Editing a minibinder against NADH dehydrogenase [ubiquinone] 1 alpha subcomplex subunit 2

The target sequence: MASVARRFPQHLKELRIHLCQRSPASEGARDWVKTQYVDIKKANPRFPILIRECSGVQPKVYARYEFGQEASADMTGFTTKQVSETIQSLVAQQPK

The starting binder, 75 residues long: SPEKEVRKKVKEFLELLMEGFPDFSTIAKEVIKNFVKEMKKEYPDISLEFYYEVFVSYSPEYEKDLKELFKELSQ

The two are predicted to dock like this:
Amino acid sequence: MASVARRFPQHLKELRIHLCQRSPASEGARDWVKTQYVDIKKANPRFPILIRECSGVQPKVYARYEFGQEASADMTGFTTKQVSETIQSLVAQQPK
Amino acid sequence: SPEKEVRKKVKEFLELLMEGFPDFSTIAKEVIKNFVKEMKKEYPDISLEFYYEVFVSYSPEYEKDLKELFKELSQ
């Protein structure tokens, strides 16, 4: 099972993931999306997980929280496990 | 029936996919291929041709992309 929490807290409003469709730096992020996106959406059906593919971009995840607060994390060169841990960290994070 | 179950699951999958992906991008196609591979494990008697027909029925605007994608899966 993936280590990312299946039911997201209500203060987390959106995840957005930017990544490149072919670069080695985005391989872990691509694999995470390929294998985890559907299961997480099934567990959180009304929660937006936005996947944005752009050539040459370094992989990065953005979290939006209540009251417009945001956090992000670079995932350049991360393995799938590291990507999963990074996303779990953002999911668990309380906004400042 | 298995066919009816597969139609339902493909429809649900495409709805969830399009919520996060703006089109059938390269990564979206990889998500589709992974989904079909997992479905084949659960419904081993359902042919790839059946999956192709169901996908096209729910997303006819992407028929060209789907034809190419399912050719890749058949190899």
């Amino acid at each position: 099972m993936a280590s990312v929490a299946r039911r997201f807290p209500q203060h987390l409003k959106e995840l957005r993931i930017h990544l490149c469709q072919r670069s080695p730096a985005s391989e872990g992020a691509r694999d995470w999306v390929k294998t985890q996106y559907v299961d997480i959406k099934k567990a959180n059906p009304r929660f937006p997980i936005l996947i944005r593919e752009c050539s040459g971009v370094q992989p990065k995840v953005y979290a939006r929280y209540e009251f417009g607060q945001e956090a992000s994390a670079d995932m350049t060169g991360f393995t799938t496990k590291q990507v999963s841990e990074t996303i779990q960290s953002l999911v668990a994070q309380q906004p400042k | 029936s298995p066919e009816k179950e597969v139609r339902k699951k493909v429809k649900e999958f495409l709805e969830l996919l399009m919520e996060g992906f703006p089109d059938f991008s390269t990564i979206a196609k990889e998500v589709i291929k992974n989904f079909v591979k997992e479905m084949k494990k659960e419904y081993p008697d359902i042919s790839l041709e059946f999956y192709y027909e169901v996908f096209v029925s729910y997303s006819p605007e992407y028929e060209k992309d789907l034809k190419e994608l399912f050719k890749e899966l058949s190899q």

The site on this NADH dehydrogenase subunit spans helix, strand and loop. The target's helical surface supplies R30, V33, K34, T35, Y37, V38, K41 and K42, its strands supply L19 and I49 through E53, and its loops add C20, Q21 and R46. Every complex described here is a model, and every binding outcome is a prediction drawn from such models. Each step edits the binder and is compared with the working design, the best one so far.

Step 1. Problem: Do T26E and I27L give the binder better affinity than the starting design has? Solution: No, predicted affinity is poorer. Both positions lie in binder helix 2. T26 and I27 rest against target Q21 and hydrogen-bond to target E53, and the replacements give up those interactions, although L27 still meets target L19, R30, V33 and E53. Weaker anchoring at E53 is a plausible cause, but the two edits cannot be separated here. Neither is kept.

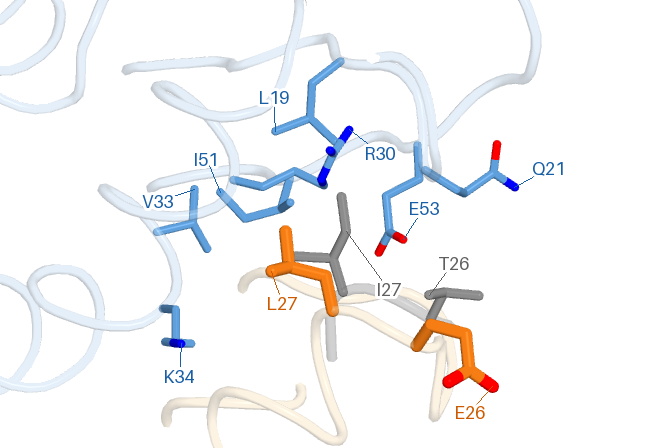
T26E and I27L near target L19, Q21, R30, V33 and E53, with old side chains gray, new ones orange and target residues blue. These views use one predicted model apiece and draw its polar contacts as dashes; the discussion ignores those that don't recur across predictions.

Step 2. Problem: How does F21Y look for binding? Solution: Poor; predicted binding deteriorates sharply, and the edit is dropped. F21, in the loop between binder helices 1 and 2, nestles against target V33, Y37 and I51. The tyrosine variant cannot be placed reliably on the target, so its contacts are unknown. This largely nonpolar patch may have no room or partner for an added hydroxyl.

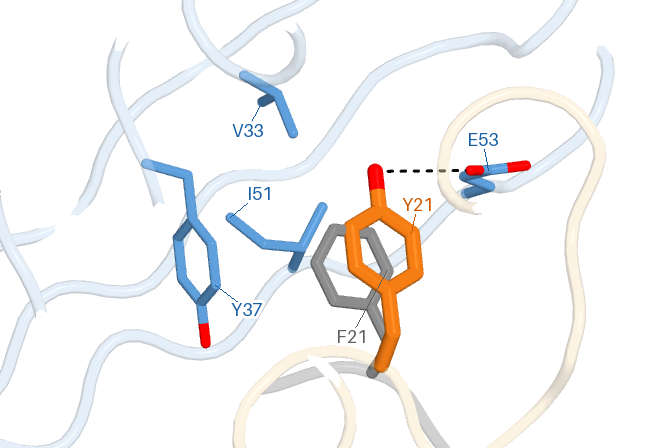
F21Y with target V33, Y37, I51 and E53.

Step 3. Problem: Is the variant with L16I and N34H better, worse or tied? Solution: Better, by prediction, and both edits enter the working design. In binder helix 1, I16 retains leucine's backbone hydrogen bond to target Y37 and its contact with K41 and K42, while adding packing against Y37 and V38. In helix 2, H34 loses asparagine's hydrogen bond to the backbone of target K34 but lies against both K34 and T35. Binder E19, I27 and E30 shed some packing. Broader coverage of the target's helical surface may explain the gain, though neither edit can take the credit alone.

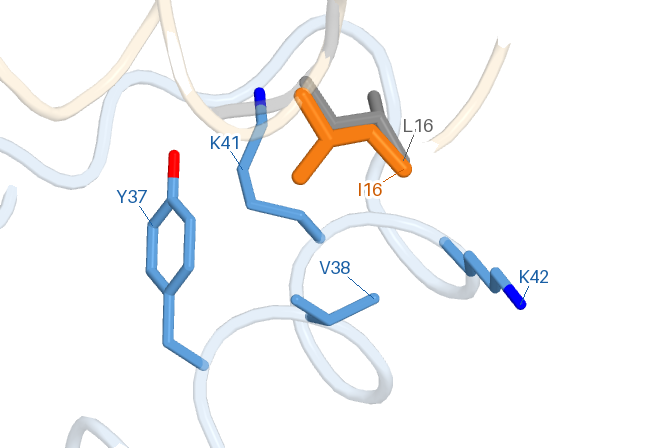
L16I with target Y37, V38, K41 and K42.

Step 4. Problem: What does P2E do to binding? Solution: It leaves predicted binding essentially unchanged. At the start of binder helix 1, neither proline nor glutamate makes lasting contact with the target, so the new charge has no evident partner there. P2 stays.

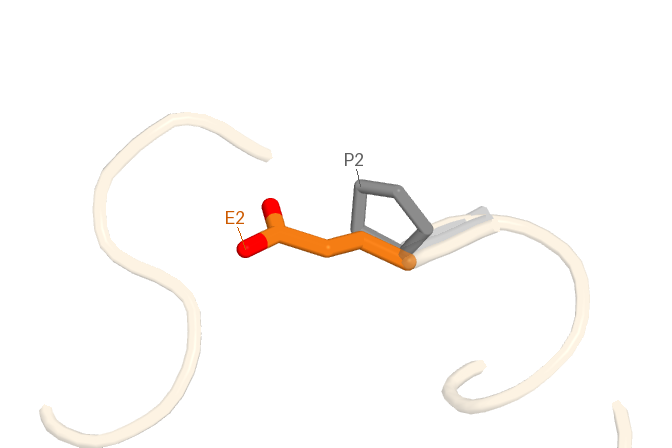
P2E, with no target residue near enough to draw.

Step 5. Problem: What is the binding outcome of T26E alone? Solution: No meaningful shift is predicted, and T26 stays. Glutamate, like threonine, leans on target Q21 and hydrogen-bonds through its backbone to target E53. This points toward I27L as the trouble in step 1, although the working design has changed since then.

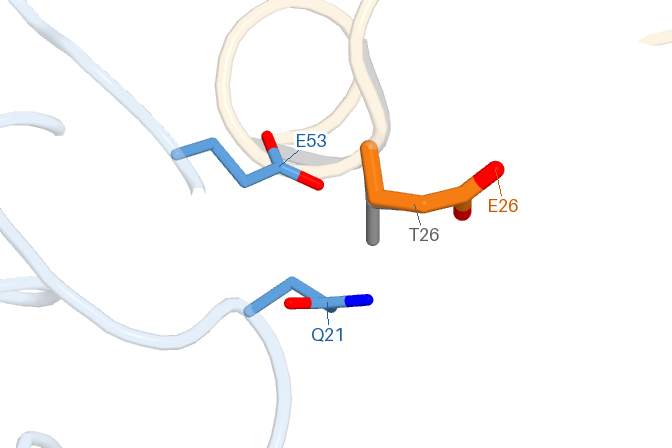
T26E with target Q21 and E53.

Step 6. Problem: Relative to the working design, is the F35W variant a tighter or a looser binder? Solution: Tighter, as modeled, and W35 is carried forward. Neither aromatic side chain at this helix 2 position touches the target consistently. Elsewhere, binder E19 regains its packing against target K41. The larger ring might adjust how the binder's helices sit, but the contacts do not establish a cause.

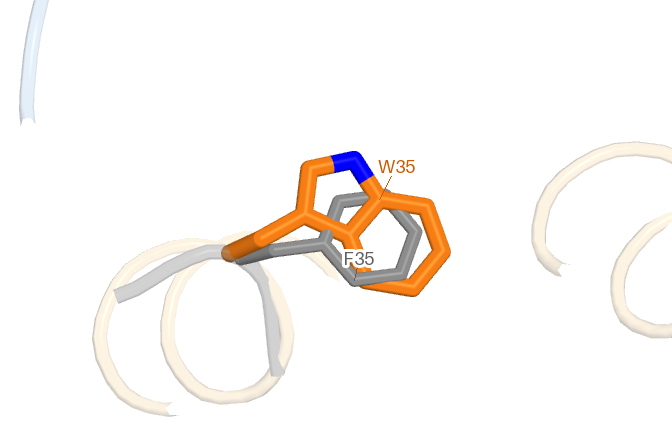
F35W, with no target residue close enough to appear.

Step 7. Problem: Do S25G and I27N give better affinity than the working design has? Solution: No, predicted affinity is far poorer, and both are discarded. In the binder's loop, G25 loses serine's hydrogen bond to target E53. N27 adds a side-chain hydrogen bond to E53 but abandons isoleucine's packing against target L19 and Q21. Binder P22 picks up contact with target R52. The gains apparently cannot offset lost nonpolar contact, a more flexible loop, or both.

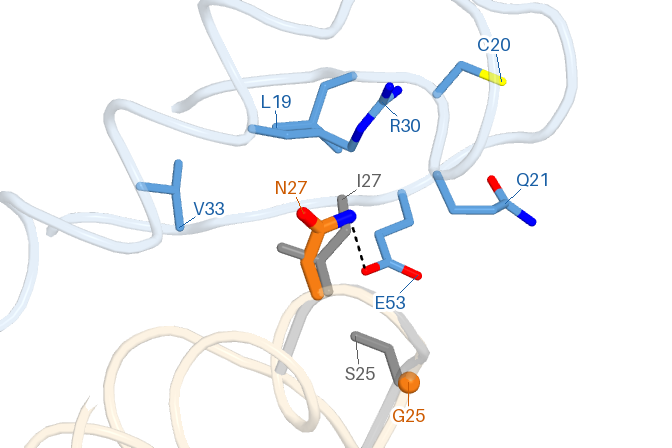
S25G and I27N with target L19, Q21, R30 and E53.

Step 8. Problem: How does G20D look for binding? Solution: Poor; computed binding falls steeply, so G20 stays. At the end of binder helix 1, glycine's backbone hydrogen-bonds to target Y37, I51 and R52. Aspartate still bonds to these residues, and adds a salt bridge to target K41 and a hydrogen bond to the backbone of target I49. However, binder F13 loses target V38, and binder I16 loses its hold on target Y37, even as helix 2 gains contacts. A side chain here probably pushes helix 1 out of place: new interactions at one residue can come at its neighbors' expense.

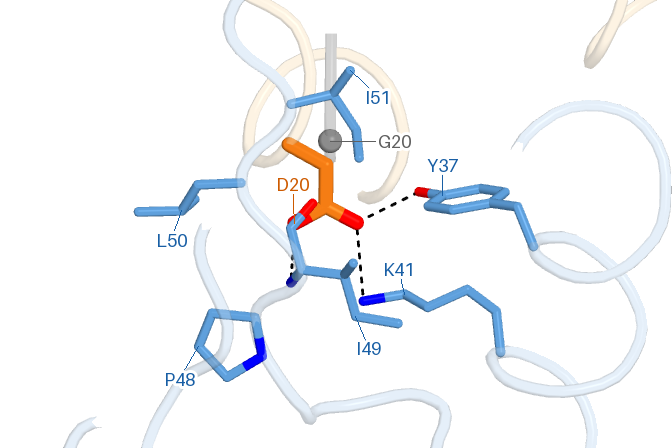
G20D with target Y37, K41, I49 and I51.

Step 9. Problem: Is the variant with E19D and F21G better, worse or tied? Solution: Far worse in prediction, and it is set aside. Binder E19, in helix 1, forms a salt bridge with target K41, while F21 covers target V33, Y37 and I51. The variant yields no trustworthy bound arrangement. Removing the ring seems the larger disruption, but shortening the acidic side chain may contribute.

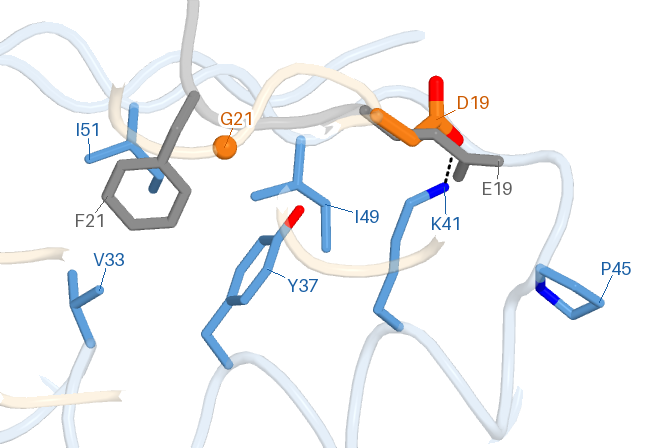
E19D and F21G with target V33, Y37, K41 and I51.

Step 10. Problem: What does E68K do to binding? Solution: Predicted binding stays about level. This charge reversal is in binder helix 4, where neither side chain has a persistent target partner, which presumably explains the indifference. E68 remains.

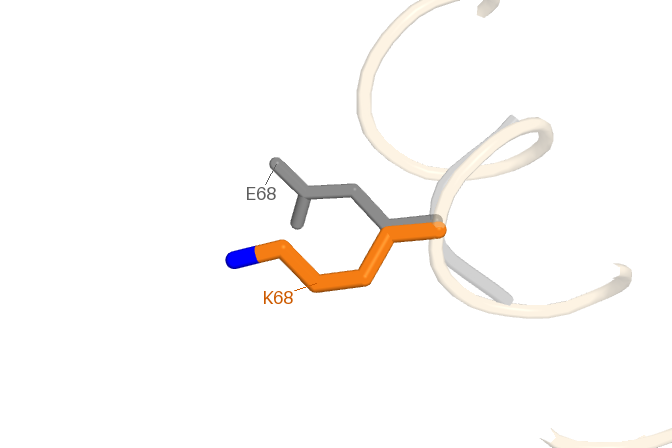
E68K, with no target residue within drawing range.

Step 11. Problem: What is the binding outcome of T26R with H34N? Solution: A predicted reduction, so neither is kept. Binder R26 still meets target Q21, but loses the backbone hydrogen bond to target E53 and brings a positive charge near target R22. Binder N34 recovers its bond to the backbone of target K34 while giving up T35. Charge repulsion, the missing bond to E53 and the loss of histidine could each matter.

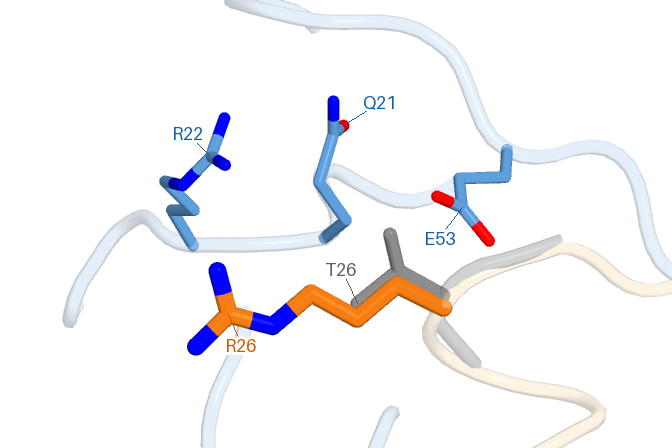
T26R with target Q21, R22 and E53.

Step 12. Problem: Is the variant with I16Y and I27K tighter or looser than the working design? Solution: Much looser, by prediction, and both isoleucines stay. Binder I16 fits against target Y37, V38, K41 and K42, and binder I27 against target L19, Q21, R30 and E53. The variant's position on the target is too uncertain to read contacts from. Tyrosine may be too bulky, and lysine may be unwelcome beside nonpolar L19 and positive R30.

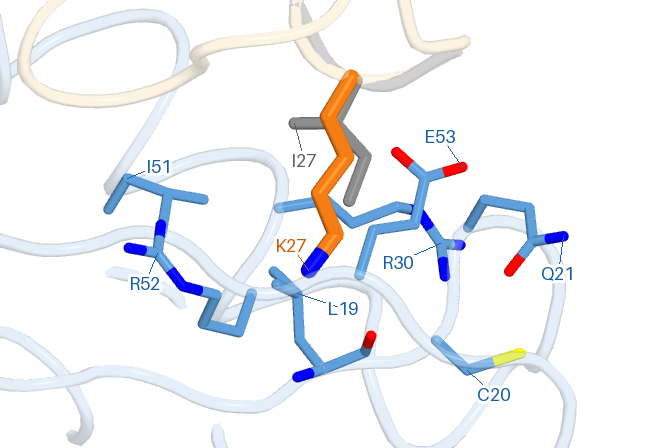
I27K, overlaid on the earlier design's pose, with target L19, Q21, R30 and E53.

Step 13. Problem: Does E30T give better affinity than the working design has? Solution: No, predicted affinity is about equal. E30, in binder helix 2, only grazes target K34, whereas threonine settles against it. Closer contact with this flexible lysine seems to be worth little, and E30 stays.

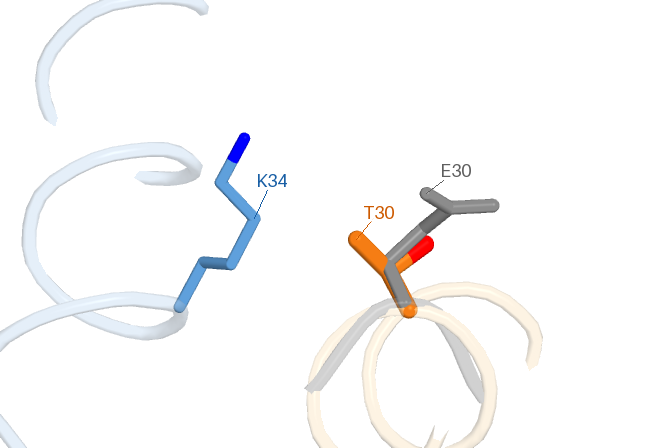
E30T with target K34.

Step 14. Problem: How does H34L look for binding? Solution: Poor; modeled binding deteriorates greatly, and H34 is retained. Leucine keeps target K34 but loses T35. Binder T26, E30 and V31 gain interactions, yet V31 leaves target V33, and binder I16 leaves target V38 and K42. Histidine's flat, polar ring may suit the lysine and threonine here and help seat both binder helices.

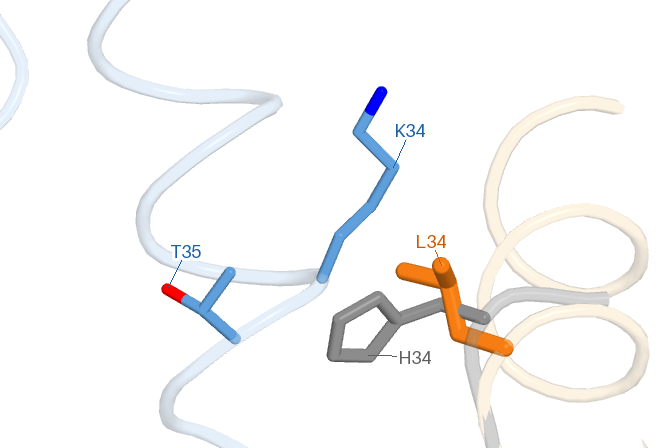
H34L with target K34 and T35.

Step 15. Problem: Is the E30Q variant better, worse or tied? Solution: A predicted tie, so the working design stands. Glutamine brushes target Q21, R30 and K34, where glutamate brushes only K34. Together with step 13, this suggests that the binder does not depend on a negative charge at position 30.

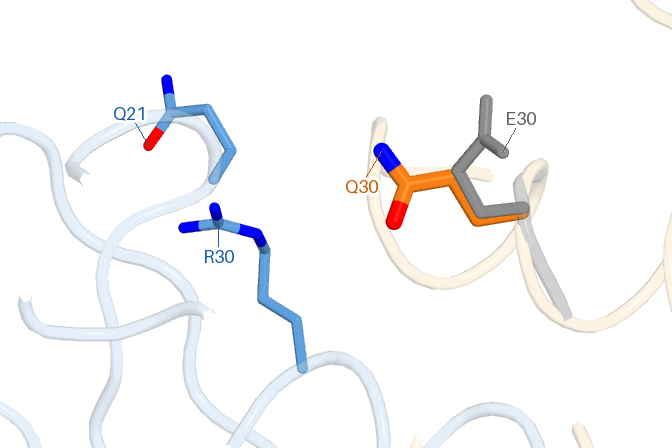
E30Q with target Q21 and R30.

Step 16. Problem: What does S25T do to binding? Solution: It enhances predicted binding, and T25 joins the working design. This binder loop residue preserves serine's hydrogen bond to target E53 and now packs against that residue too. Threonine's extra methyl group probably improves the fit without sacrificing the hydroxyl.

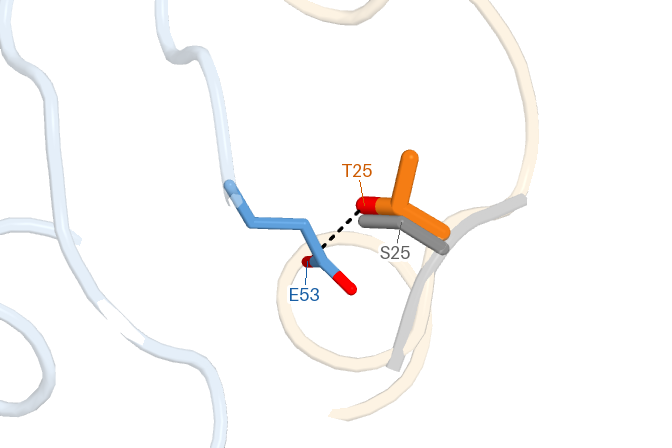
S25T with target E53.

Step 17. Problem: What is the binding outcome of F21R? Solution: A large predicted reduction, and F21 stays. With arginine replacing the ring that meets target V33, Y37 and I51, no dependable complex emerges. Burying a charge there is likely costly. Alongside the tyrosine and glycine variants, this suggests a need for a sizable, wholly nonpolar side chain.

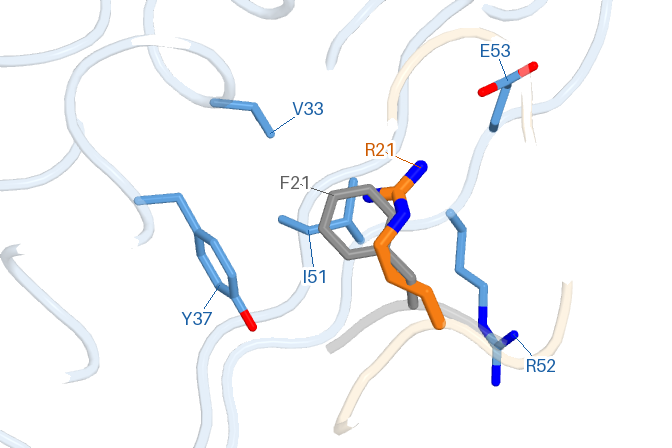
F21R with target V33, Y37, I51, R52 and E53.

Step 18. Problem: Is the E19Y variant tighter or looser than the working design? Solution: Looser, as computed, and the edit is dropped. Tyrosine still lies along target K41 but cannot form glutamate's salt bridge. Since the packing survives, the charge pairing appears to be what counts.

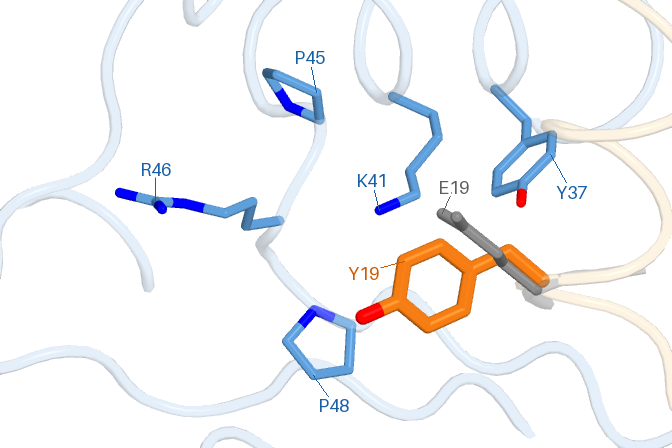
E19Y with target Y37, K41, P45, R46 and P48.

Step 19. Problem: Do V31M and H34Q give better affinity than the working design has? Solution: No, predicted affinity is much poorer, and neither is kept. In binder helix 2, M31 reaches beyond valine's partner, target V33, to K34 and Y37, and binder E30 gains a salt bridge to target K34. Binder Q34, however, loses histidine's steady contact with target K34 and T35. That loss echoes step 14, though crowding by methionine may also contribute.

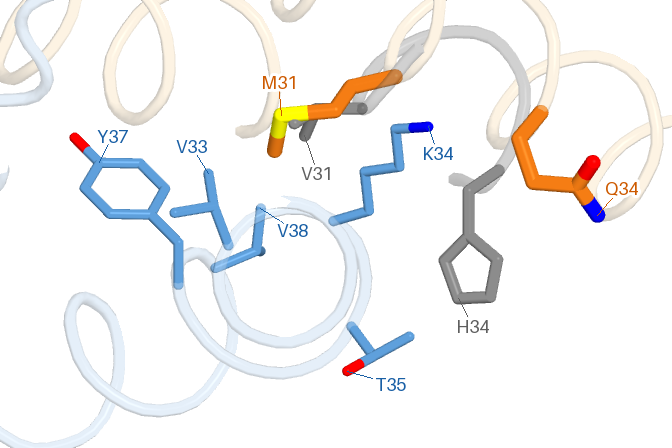
V31M and H34Q with target V33, K34, T35, Y37 and V38.

The best design overall carries L16I, S25T, N34H and F35W. It is predicted to bind far better than the starting design, and its interface is modeled with confidence.

The final sequence: SPEKEVRKKVKEFLEILMEGFPDFTTIAKEVIKHWVKEMKKEYPDISLEFYYEVFVSYSPEYEKDLKELFKELSQ

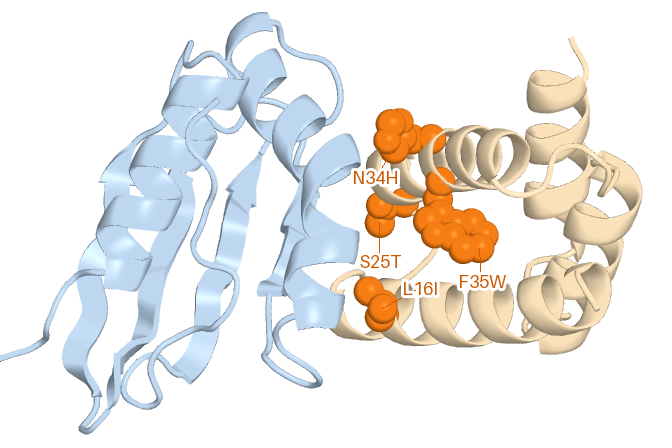
The whole final complex, with the target pale blue, the binder pale orange and the side chains that differ from the start as orange spheres.

What, then, does this target want from a binder? The predictions favor glycine at binder position 20, letting the backbone bond to target Y37, I51 and R52, followed by phenylalanine at 21 against target V33, Y37 and I51. In helix 1 they favor glutamate at 19 to pair with target K41. Binder F13 covers target V38, and I16, adopted together with H34, lies against target Y37, K41 and K42.

Around target E53, the predictions favor threonine at binder position 25, backbone hydrogen bonds from 26 and 27, and isoleucine at 27 reaching target L19, although every edit at 27 comes paired with another. Further along helix 2 they favor histidine at 34 against target K34 and T35, with binder V31 resting on target V33. Tryptophan is preferred at binder position 35 despite having no steady partner on the target.

Binder positions 2, 30 and 68 tolerate the edits tried, and 26 accepts glutamate. The predictions argue against aspartate at 20, a hydroxyl or charge at 21, losing the acid at 19, and leucine at 34. Less directly, the paired edits warn against a polar side chain at 27, extra bulk at 16 or 31, and a positive charge at 26 beside target R22.